# Designing a minibinder against a Burkholderia DUF3562 protein

The target is a DUF3562 domain-containing protein from Burkholderia.

Target sequence: MAAQINVEEIVESIASETRMPKETVSELYEKTLAEYRDGARILDYVALLAAKRVRDDLRQQQKRH

Starting binder sequence: PLPPPELMSRREQFAMLSRQLRESARILPGRSRRNARRTAREARRAARSDDSDVKEAALLNAVRVAGDIPSVYFHRLLGHAVADFTSQ

Predicted structure:
């Protein structure tokens, strides 16, 4: 598996899955990534955890009506 | 011999992460030891919990201390556990 994480590919995947605008996803992802990265040394795992958090949060937001 | 991560359930993965962190802490100094012990307790809690937030916190904290953990098996297990958790 590649050690590098492509932020644009992650954002596009989340935007497609949640049907959210890329700009909205990008803003949330960068914020979440920065919060999770604090104190971490293995950035690839942090990127994956942040992506799951964003995906879950957006899906939960969409369930609220 | 230590079991391959892919043969373990997710609960077993968290329990083994806790065990590996405790074993590593025995040879770590100062702050690294305290961090590994705290993270081991969090991983044990995650092994016993169905709460996804508890599991995520345990994985995030394990990732944050991983740079201090020399065990090759720990790193293999952690990578597998993160992949399993994030593929849901």
């Amino acid at each position: 598996m590649a050690a590098q994480i492509n932020v644009e590919e992650i954002v596009e995947s989340i935007a497609s899955e949640t049907r959210m605008p890329k700009e909205t996803v990008s803003e949330l992802y960068e914020k979440t990534l920065a919060e999770y990265r604090d104190g971490a040394r293995i950035l690839d795992y942090v990127a994956l955890l942040a992506a799951k958090r964003v995906r879950d949060d957006l899906r939960q937001q969409q369930k609220r009506h | 011999p230590l079991p391959p991560p892919e043969l373990m359930s997710r609960r077993e993965q968290f329990a083994m992460l806790s065990r590996q962190l405790r074993e590593s802490a025995r040879i770590l100094p100062g702050r690294s030891r305290r961090n590994a012990r705290r993270t081991a307790r969090e991983a044990r809690r995650a092994a016993r919990s169905d709460d996804s937030d508890v599991k995520e916190a345990a994985l995030l904290n394990a990732v944050r201390v991983a740079g201090d953990i020399p065990s090759v098996y720990f790193h293999r297990l952690l990578g597998h556990a993160v992949a399993d958790f994030t593929s849901q």

Every structure here, and every gain, loss or tie, is a computed estimate rather than a measurement.

## Helices 3 and 4 of the binder

Problem: Trial 1 gives the binder glutamate in place of Arg64 and serine in place of Val82. How does it compare with the start?

Solution: It ranks lower. Neither version has a reliable modelled pose, so contacts cannot show why reversing a charge on helix 3 and losing a hydrophobic side chain on helix 4 fares worse. The start remains the working design.

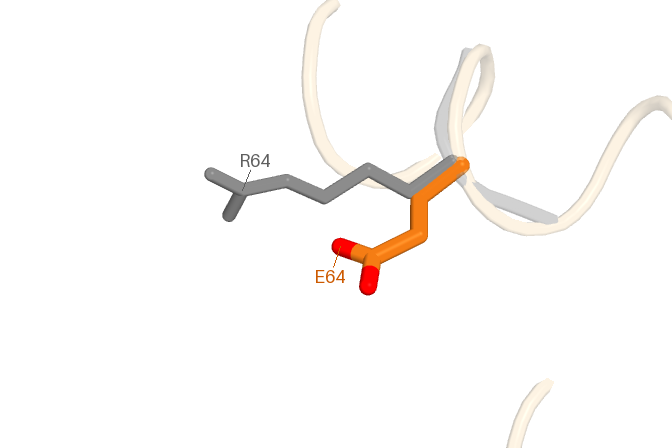
Glutamate in place of Arg64, with the old binder laid onto the new pose, the old side chain gray, the new one orange and no target residue (blue in these close-ups) near enough to draw. Only one of the repeated predictions is pictured each time, with dashes for its possible hydrogen bonds; the text counts only contacts that most of the models share.

Problem: Trial 2 edits helix 3, with leucine in place of Asp53, asparagine in place of Glu56 and lysine in place of Arg64. What happens?

Solution: The variant ranks higher and becomes the working design. A credible pose appears. Binder Leu53 rests against target Arg53, while binder Asn56 packs against target Tyr36 and hydrogen-bonds to it and to the backbone of target Leu49. Binder Lys64 reaches a target loop, bonding to the Asp38 backbone and leaning on Ala40. Any of the edits could be responsible.

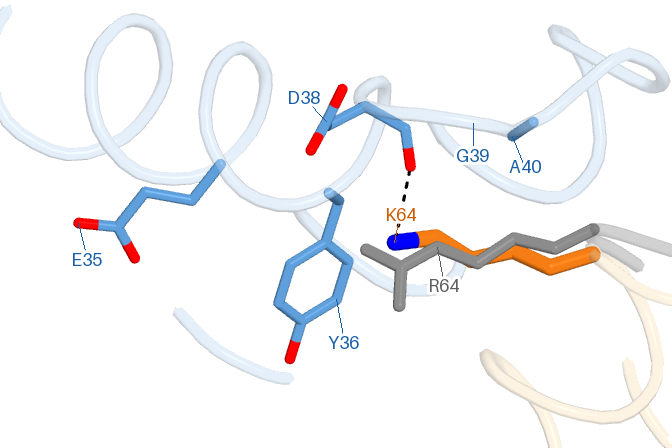
Lysine in place of Arg64, with target Glu35, Tyr36, Asp38, Gly39 and Ala40.

Problem: How does helix 4 respond in trial 3 to threonine in place of Gly79, alanine in place of Val82 and isoleucine in place of Phe85?

Solution: The design scores far below the working design and has no dependable pose. Before the edits, binder Val82 covers target Tyr45, Leu48 and Leu49, binder Phe85 lies against target Leu49 and Lys52, and binder Gly79 grazes target Tyr45. Smaller side chains at 82 and 85 may leave this hydrophobic patch poorly covered.

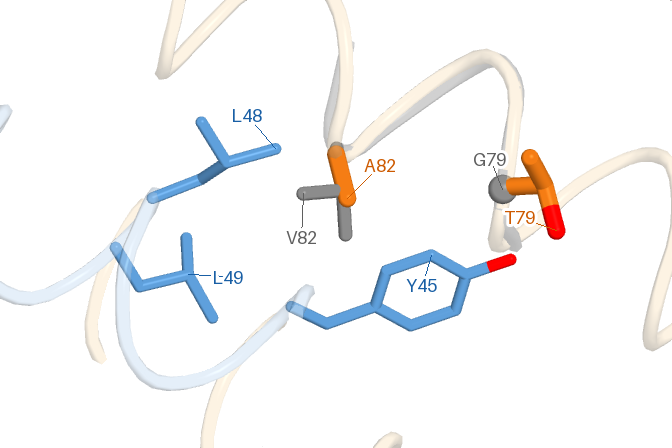
Alanine in place of Val82 and threonine in place of Gly79, laid onto the earlier pose, with target Tyr45, Leu48 and Leu49.

Problem: Trial 4 tries tryptophan in place of Leu59 and tyrosine in place of Lys64. What do these rings do?

Solution: The pair is predicted to be harmful, and the pose becomes uncertain. Tryptophan may be too large for the spot where binder Leu59 meets target Leu49. Tyrosine also lacks the flexible, amine-tipped chain with which binder Lys64 reaches the target Asp38 backbone.

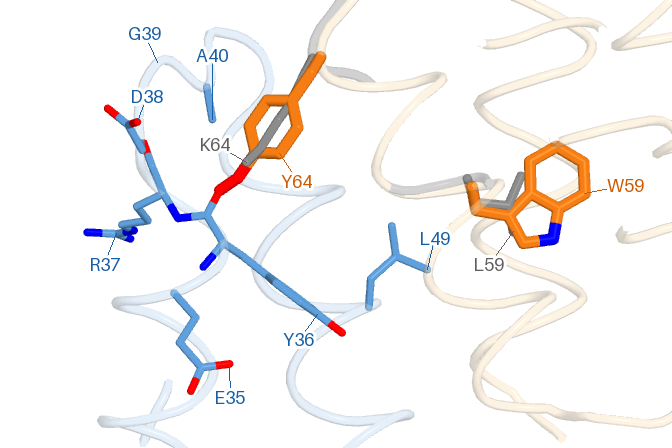
Tyrosine in place of Lys64 and tryptophan in place of Leu59, with target residues Glu35 through Ala40 and Leu49.

Problem: What follows in trial 5 from methionine in place of Leu78, on helix 4, and glutamate in place of Gln88, at the binder's tail?

Solution: The variant is predicted to bind much more tightly, and both edits join the working design. Their contacts change too little to explain it. Binder Met78 packs against target Tyr45 as leucine does, and binder Glu88, like glutamine, only skims target Lys52 and Arg59. Flexible methionine may fit the ring better, or the negative charge may suit those basic neighbours.

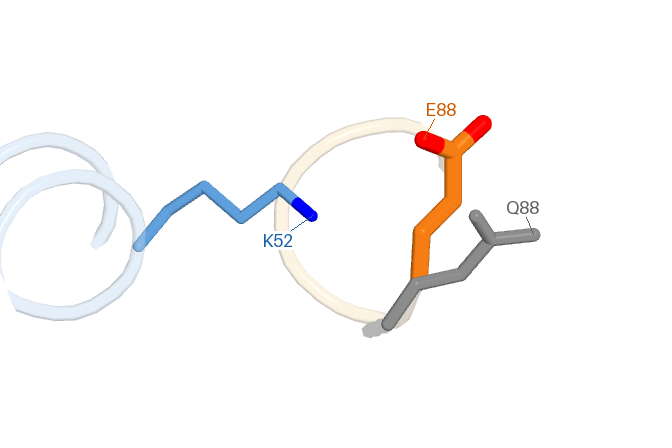
Glutamate in place of Gln88, with target Lys52.

## Along helix 3 and toward the tail

Problem: Trial 6 pairs phenylalanine in place of Val63 with histidine in place of Glu88. Where does it rank?

Solution: It ranks far lower, with no convincing pose. Binder Val63 nestles against target Ile42 and Tyr45, where an aromatic ring may not fit. Histidine also removes the tail's negative side chain near target Lys52 and Arg59.

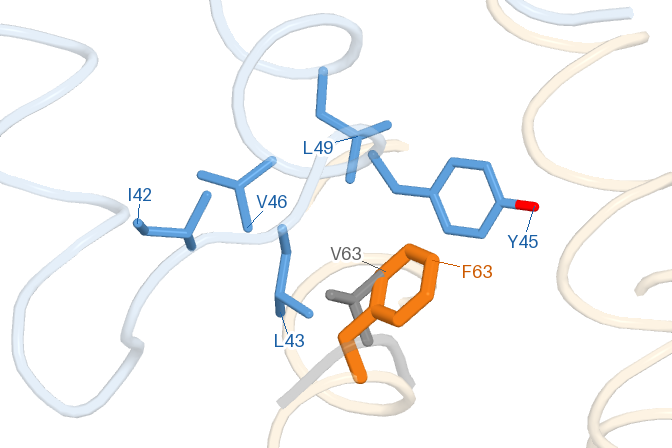
Phenylalanine in place of Val63, with target Ile42, Leu43, Tyr45, Val46 and Leu49.

Problem: And what if, in trial 7, phenylalanine in place of Val63 comes with alanine in place of Lys64?

Solution: This pair is predicted to be strongly deleterious, and no pose is secure. In the working design, binder Lys64 now bonds to the backbone of target Tyr36 as well as Asp38, which alanine's side chain cannot do. Phenylalanine at 63 features in both trials, casting suspicion on it without isolating it.

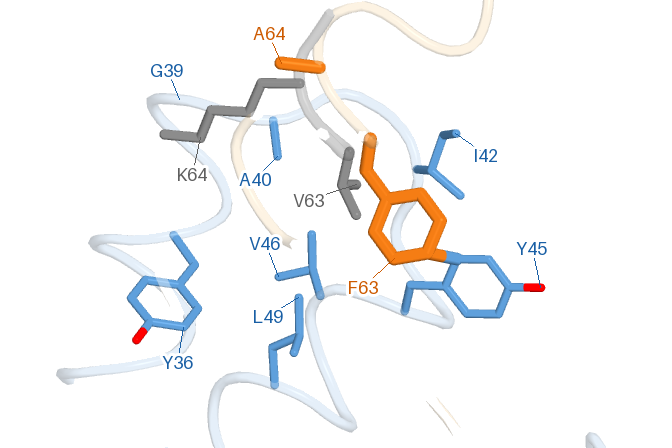
Phenylalanine in place of Val63 and alanine in place of Lys64, with target residues including Tyr36, Ala40, Ile42 and Tyr45.

Problem: Trial 8 uses valine in place of Leu53 and phenylalanine in place of Leu60. How do these hydrophobic swaps fare?

Solution: Predicted binding is much weaker, and the pose is no longer trustworthy. Binder Leu60 sits against target Tyr36 and Leu49, where a rigid ring could crowd the fit. Valine, shorter than leucine and less suited to a helix, may fall short of target Arg53.

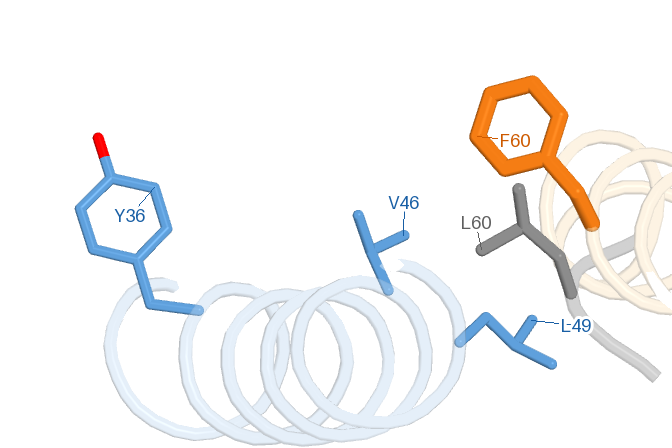
Phenylalanine in place of Leu60, with target Tyr36, Val46 and Leu49.

Problem: What comes of lysine in place of Asn56 and tyrosine in place of Lys64 in trial 9?

Solution: The variant scores far below the working design and lacks a settled pose. Both original side chains hydrogen-bond to the target backbone, binder Asn56 at Leu49 and binder Lys64 at Tyr36 and Asp38. The replacements probably cannot reproduce that geometry, and lysine at 56 brings positive charge near target Arg53.

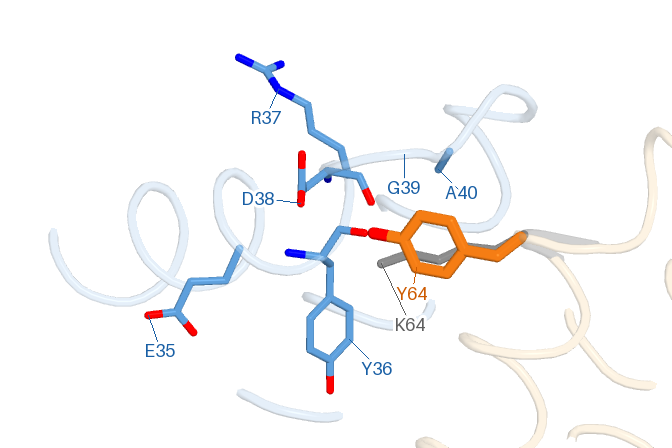
Tyrosine in place of Lys64, laid onto the earlier pose, with target residues Glu35 through Ala40.

Problem: Trial 10 sets glutamate in place of Asn56 and, on helix 4, arginine in place of His80. What is the effect?

Solution: The design ranks far lower, despite new contacts. Binder Glu56 keeps the interactions with target Tyr36 and forms a salt bridge with target Arg53, while binder Asp68 and the Gly67 backbone engage target Arg41. However, the bond to the target Leu49 backbone disappears, binder Ser52 lets go of target Asp56, and binder Leu53 leaves target Arg53. Binder position 80 has no lasting target contact either way. Exposed salt bridges may be poor compensation for the close fit of asparagine.

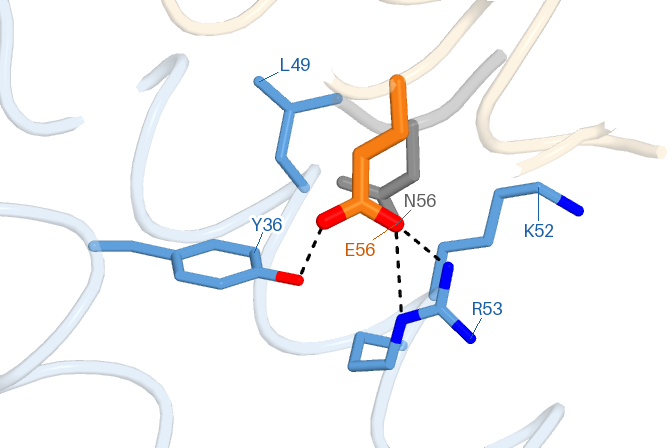
Glutamate in place of Asn56, with target Tyr36, Leu49, Lys52 and Arg53.

## The rim and the hydrophobic centre

Problem: Trial 11 combines asparagine in place of Ser52, histidine in place of Lys64 and glutamate in place of Val82. How does the binder respond?

Solution: The combination is predicted to be very harmful, leaving the pose in doubt. Glutamate puts a charge where binder Val82 meets target Tyr45, Leu48 and Leu49, and burying it is probably costly. The other edits endanger the bonds from binder Ser52 to target Asp56 and from binder Lys64 to the target backbone.

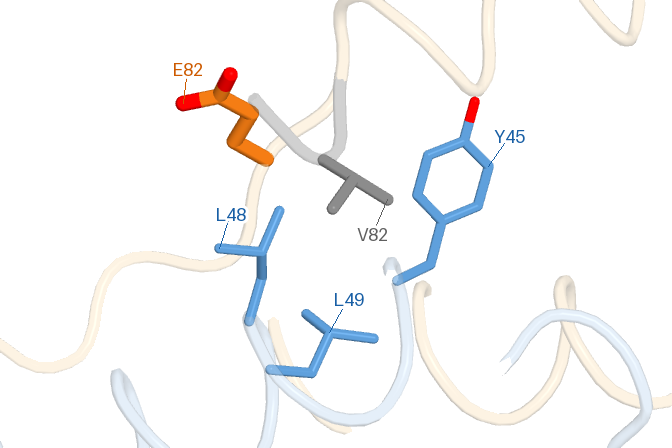
Glutamate in place of Val82, laid onto the earlier pose, with target Tyr45, Leu48 and Leu49.

Problem: How does trial 12 fare, with phenylalanine in place of Leu59 and tryptophan in place of Glu88?

Solution: It is predicted to bind far more weakly, with no clear pose. As in trial 4, a ring displaces the leucine beside target Leu49, which suggests limited room. The tail also loses its glutamate near target Lys52 and Arg59, so the cause stays open.

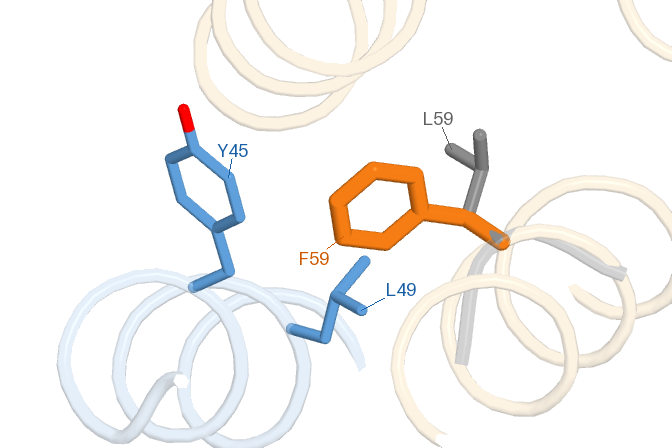
Phenylalanine in place of Leu59, laid onto the earlier pose, with target Tyr45 and Leu49.

Problem: Trial 13 enlarges small residues, with leucine in place of Ala66 on helix 3 and valine in place of Gly79 on helix 4. What results?

Solution: The variant ranks much lower, and its placement is unreliable. Binder Ala66 only brushes target Ile42, as binder Gly79 does target Tyr45. Such light contact need not mean spare room: larger side chains may clash with the target or disturb the binder's own packing.

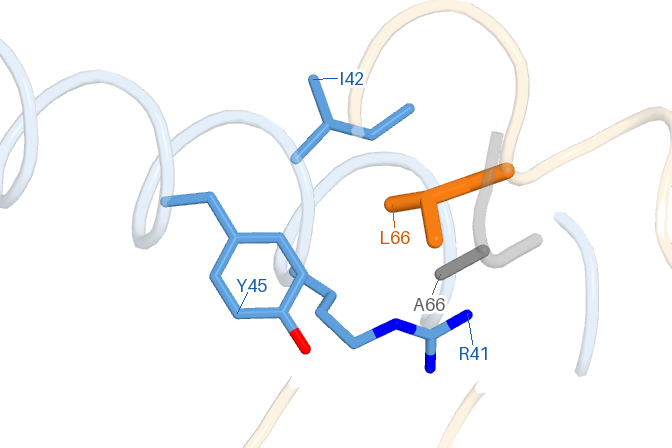
Leucine in place of Ala66, with target Arg41, Ile42 and Tyr45.

Problem: What does trial 14 achieve with tyrosine in place of Ser52 and tyrosine in place of Phe85?

Solution: The pair is predicted to be beneficial and enters the working design. Where serine bonds to target Asp56, binder Tyr52 spreads across target Asp56, Asp57 and Gln60 and hydrogen-bonds to Asp57. A ring with a polar tip plausibly suits this polar rim. Binder Tyr85 keeps phenylalanine's packing against target Leu49 and Lys52, and binder Asp68 gains a salt bridge with target Arg41. Neither edit is tested alone.

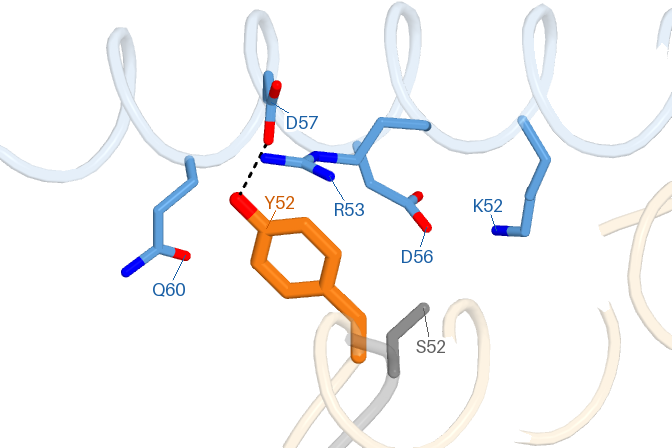
Tyrosine in place of Ser52, with target Lys52, Arg53, Asp56, Asp57 and Gln60.

## Around target Tyr36 and Leu49

Problem: Trial 15 brings histidine in place of Leu53 and phenylalanine in place of Leu60. How does it compare?

Solution: It scores far below the working design, without a believable pose. As in trial 8, phenylalanine may overfill the space by target Tyr36 and Leu49. Histidine may also be a poorer partner than leucine for the side chain of target Arg53.

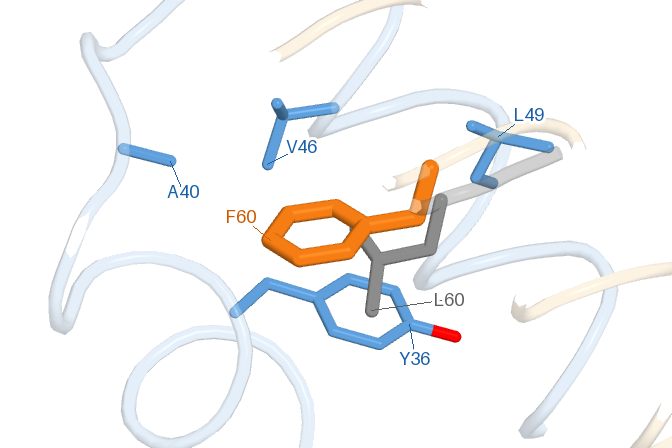
Phenylalanine in place of Leu60, with target Tyr36, Ala40, Val46 and Leu49.

Problem: What happens in trial 16 with isoleucine in place of Asn56 and glutamate in place of Gly67?

Solution: Predicted binding weakens sharply and the pose is unresolved. Isoleucine cannot make asparagine's hydrogen bonds to target Tyr36 and the Leu49 backbone. Binder Gly67 lies at the fringe of target Arg41, but any attraction glutamate offers there does not rescue the pair.

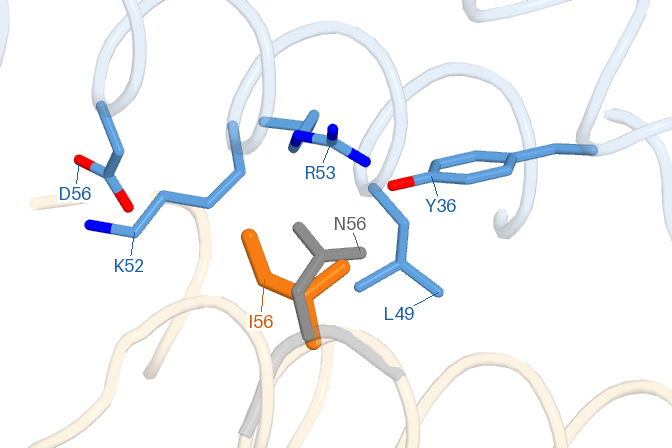
Isoleucine in place of Asn56, with target Tyr36, Leu49, Lys52, Arg53 and Asp56.

Problem: Trial 17 has threonine in place of Tyr52, glycine in place of Leu59 and leucine in place of Glu88. Where does it land?

Solution: It ranks far lower, and no pose can be trusted. Threonine is probably too short to span target Asp56, Asp57 and Gln60. Glycine removes the side chain facing target Leu49 and may loosen helix 3, while leucine offers no charge to target Lys52, Arg55 and Arg59.

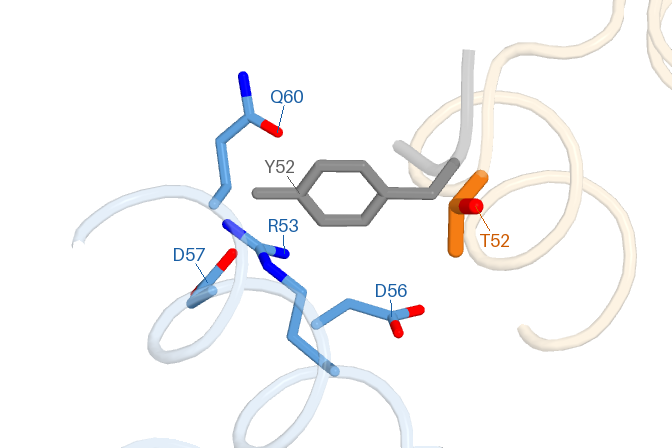
Threonine in place of Tyr52, laid onto the earlier pose, with target Arg53, Asp56, Asp57 and Gln60.

Problem: What is the effect in trial 18 of histidine in place of Val82 and tyrosine in place of Glu88?

Solution: The edits are predicted to be highly deleterious, and the binder docks differently. Position 82 leaves target Tyr45, Leu48 and Leu49. Its histidine instead packs against target Tyr36, Gly39 and Ala40 and bonds to the backbone of target Tyr36 and Asp38. Binder Tyr88 finds no stable partner. The original patch may not accommodate a larger, polar ring.

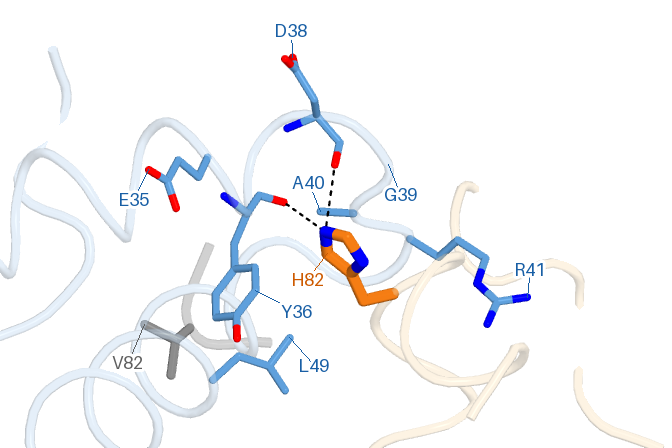
Histidine in place of Val82, with the old binder laid onto the new pose and target residues including Tyr36, Asp38, Gly39 and Ala40.

Problem: Trial 19 tries leucine in place of Gln13 on helix 1, leucine in place of Met78 and phenylalanine in place of Tyr85. What follows?

Solution: The variant scores far below the working design. The edited positions offer little explanation: 78 and 85 keep their target partners, and 13 has no steady contact before or after. Elsewhere, binder Leu60 loses target Leu49, and binder Lys64 loses its bond to the target Tyr36 backbone, suggesting a subtle shift in fit.

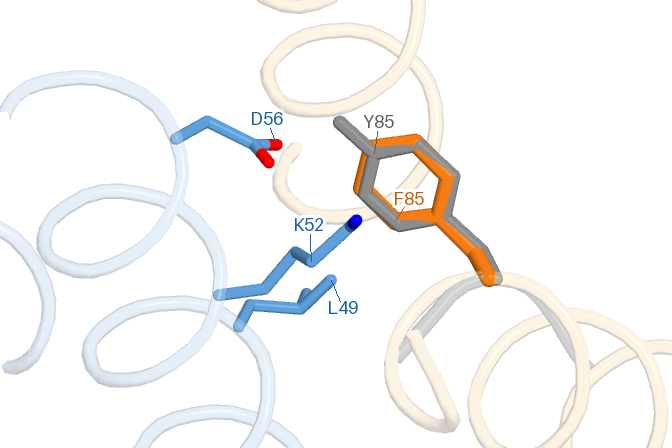
Phenylalanine in place of Tyr85, with target Leu49, Lys52 and Asp56.

## The whole interface

The best design is that of trial 14, which carries the edits of trials 2, 5 and 14. It ranks far higher than the start and has a confidently predicted interface.

Final binder sequence: PLPPPELMSRREQFAMLSRQLRESARILPGRSRRNARRTAREARRAARSDDYLVKNAALLNAVKVAGDIPSVYFHRLMGHAVADYTSE

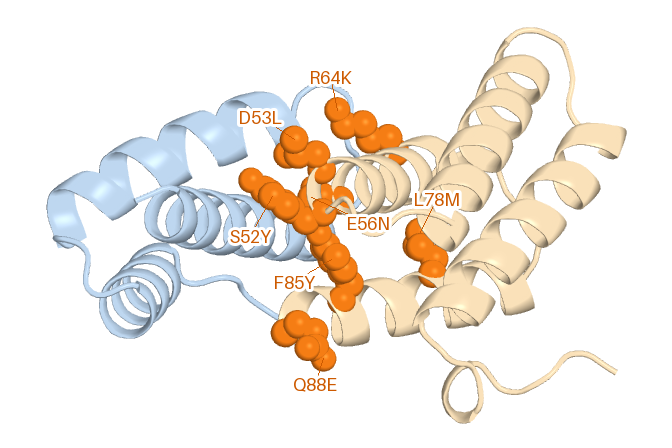
The final complex, with the target pale blue, the binder pale orange and side chains that differ from the start as orange spheres.

Because every trial combines edits, the preferences at individual positions are inferences. At the centre, the predictions favor medium-sized hydrophobic side chains on binder helices 3 and 4. Leu59, Leu60, Val63, Met78 and Val82 together cover target Tyr36, Ile42, Tyr45, Leu48 and Leu49. Binder Tyr85 and Thr86 extend that cover toward target Lys52.

Around the centre, they favor polar groups with the right reach: binder Asn56 for target Tyr36 and the Leu49 backbone, and binder Lys64 for the backbone of target Tyr36 and Asp38. At the rim, binder Tyr52 lies across target Asp56, Asp57 and Gln60, binder Leu53 packs against target Arg53, and binder Asp68 pairs with target Arg41. Binder Glu88 may complement the nearby basic residues, though it makes little contact.

The predictions disfavor designs with aromatic rings at binder positions 59, 60 or 63, a smaller or polar residue at 82, added bulk at 66 and 79, or replacements for Asn56 and Lys64. What they favor overall is a closely fitted hydrophobic centre bordered by well-placed hydrogen bonds.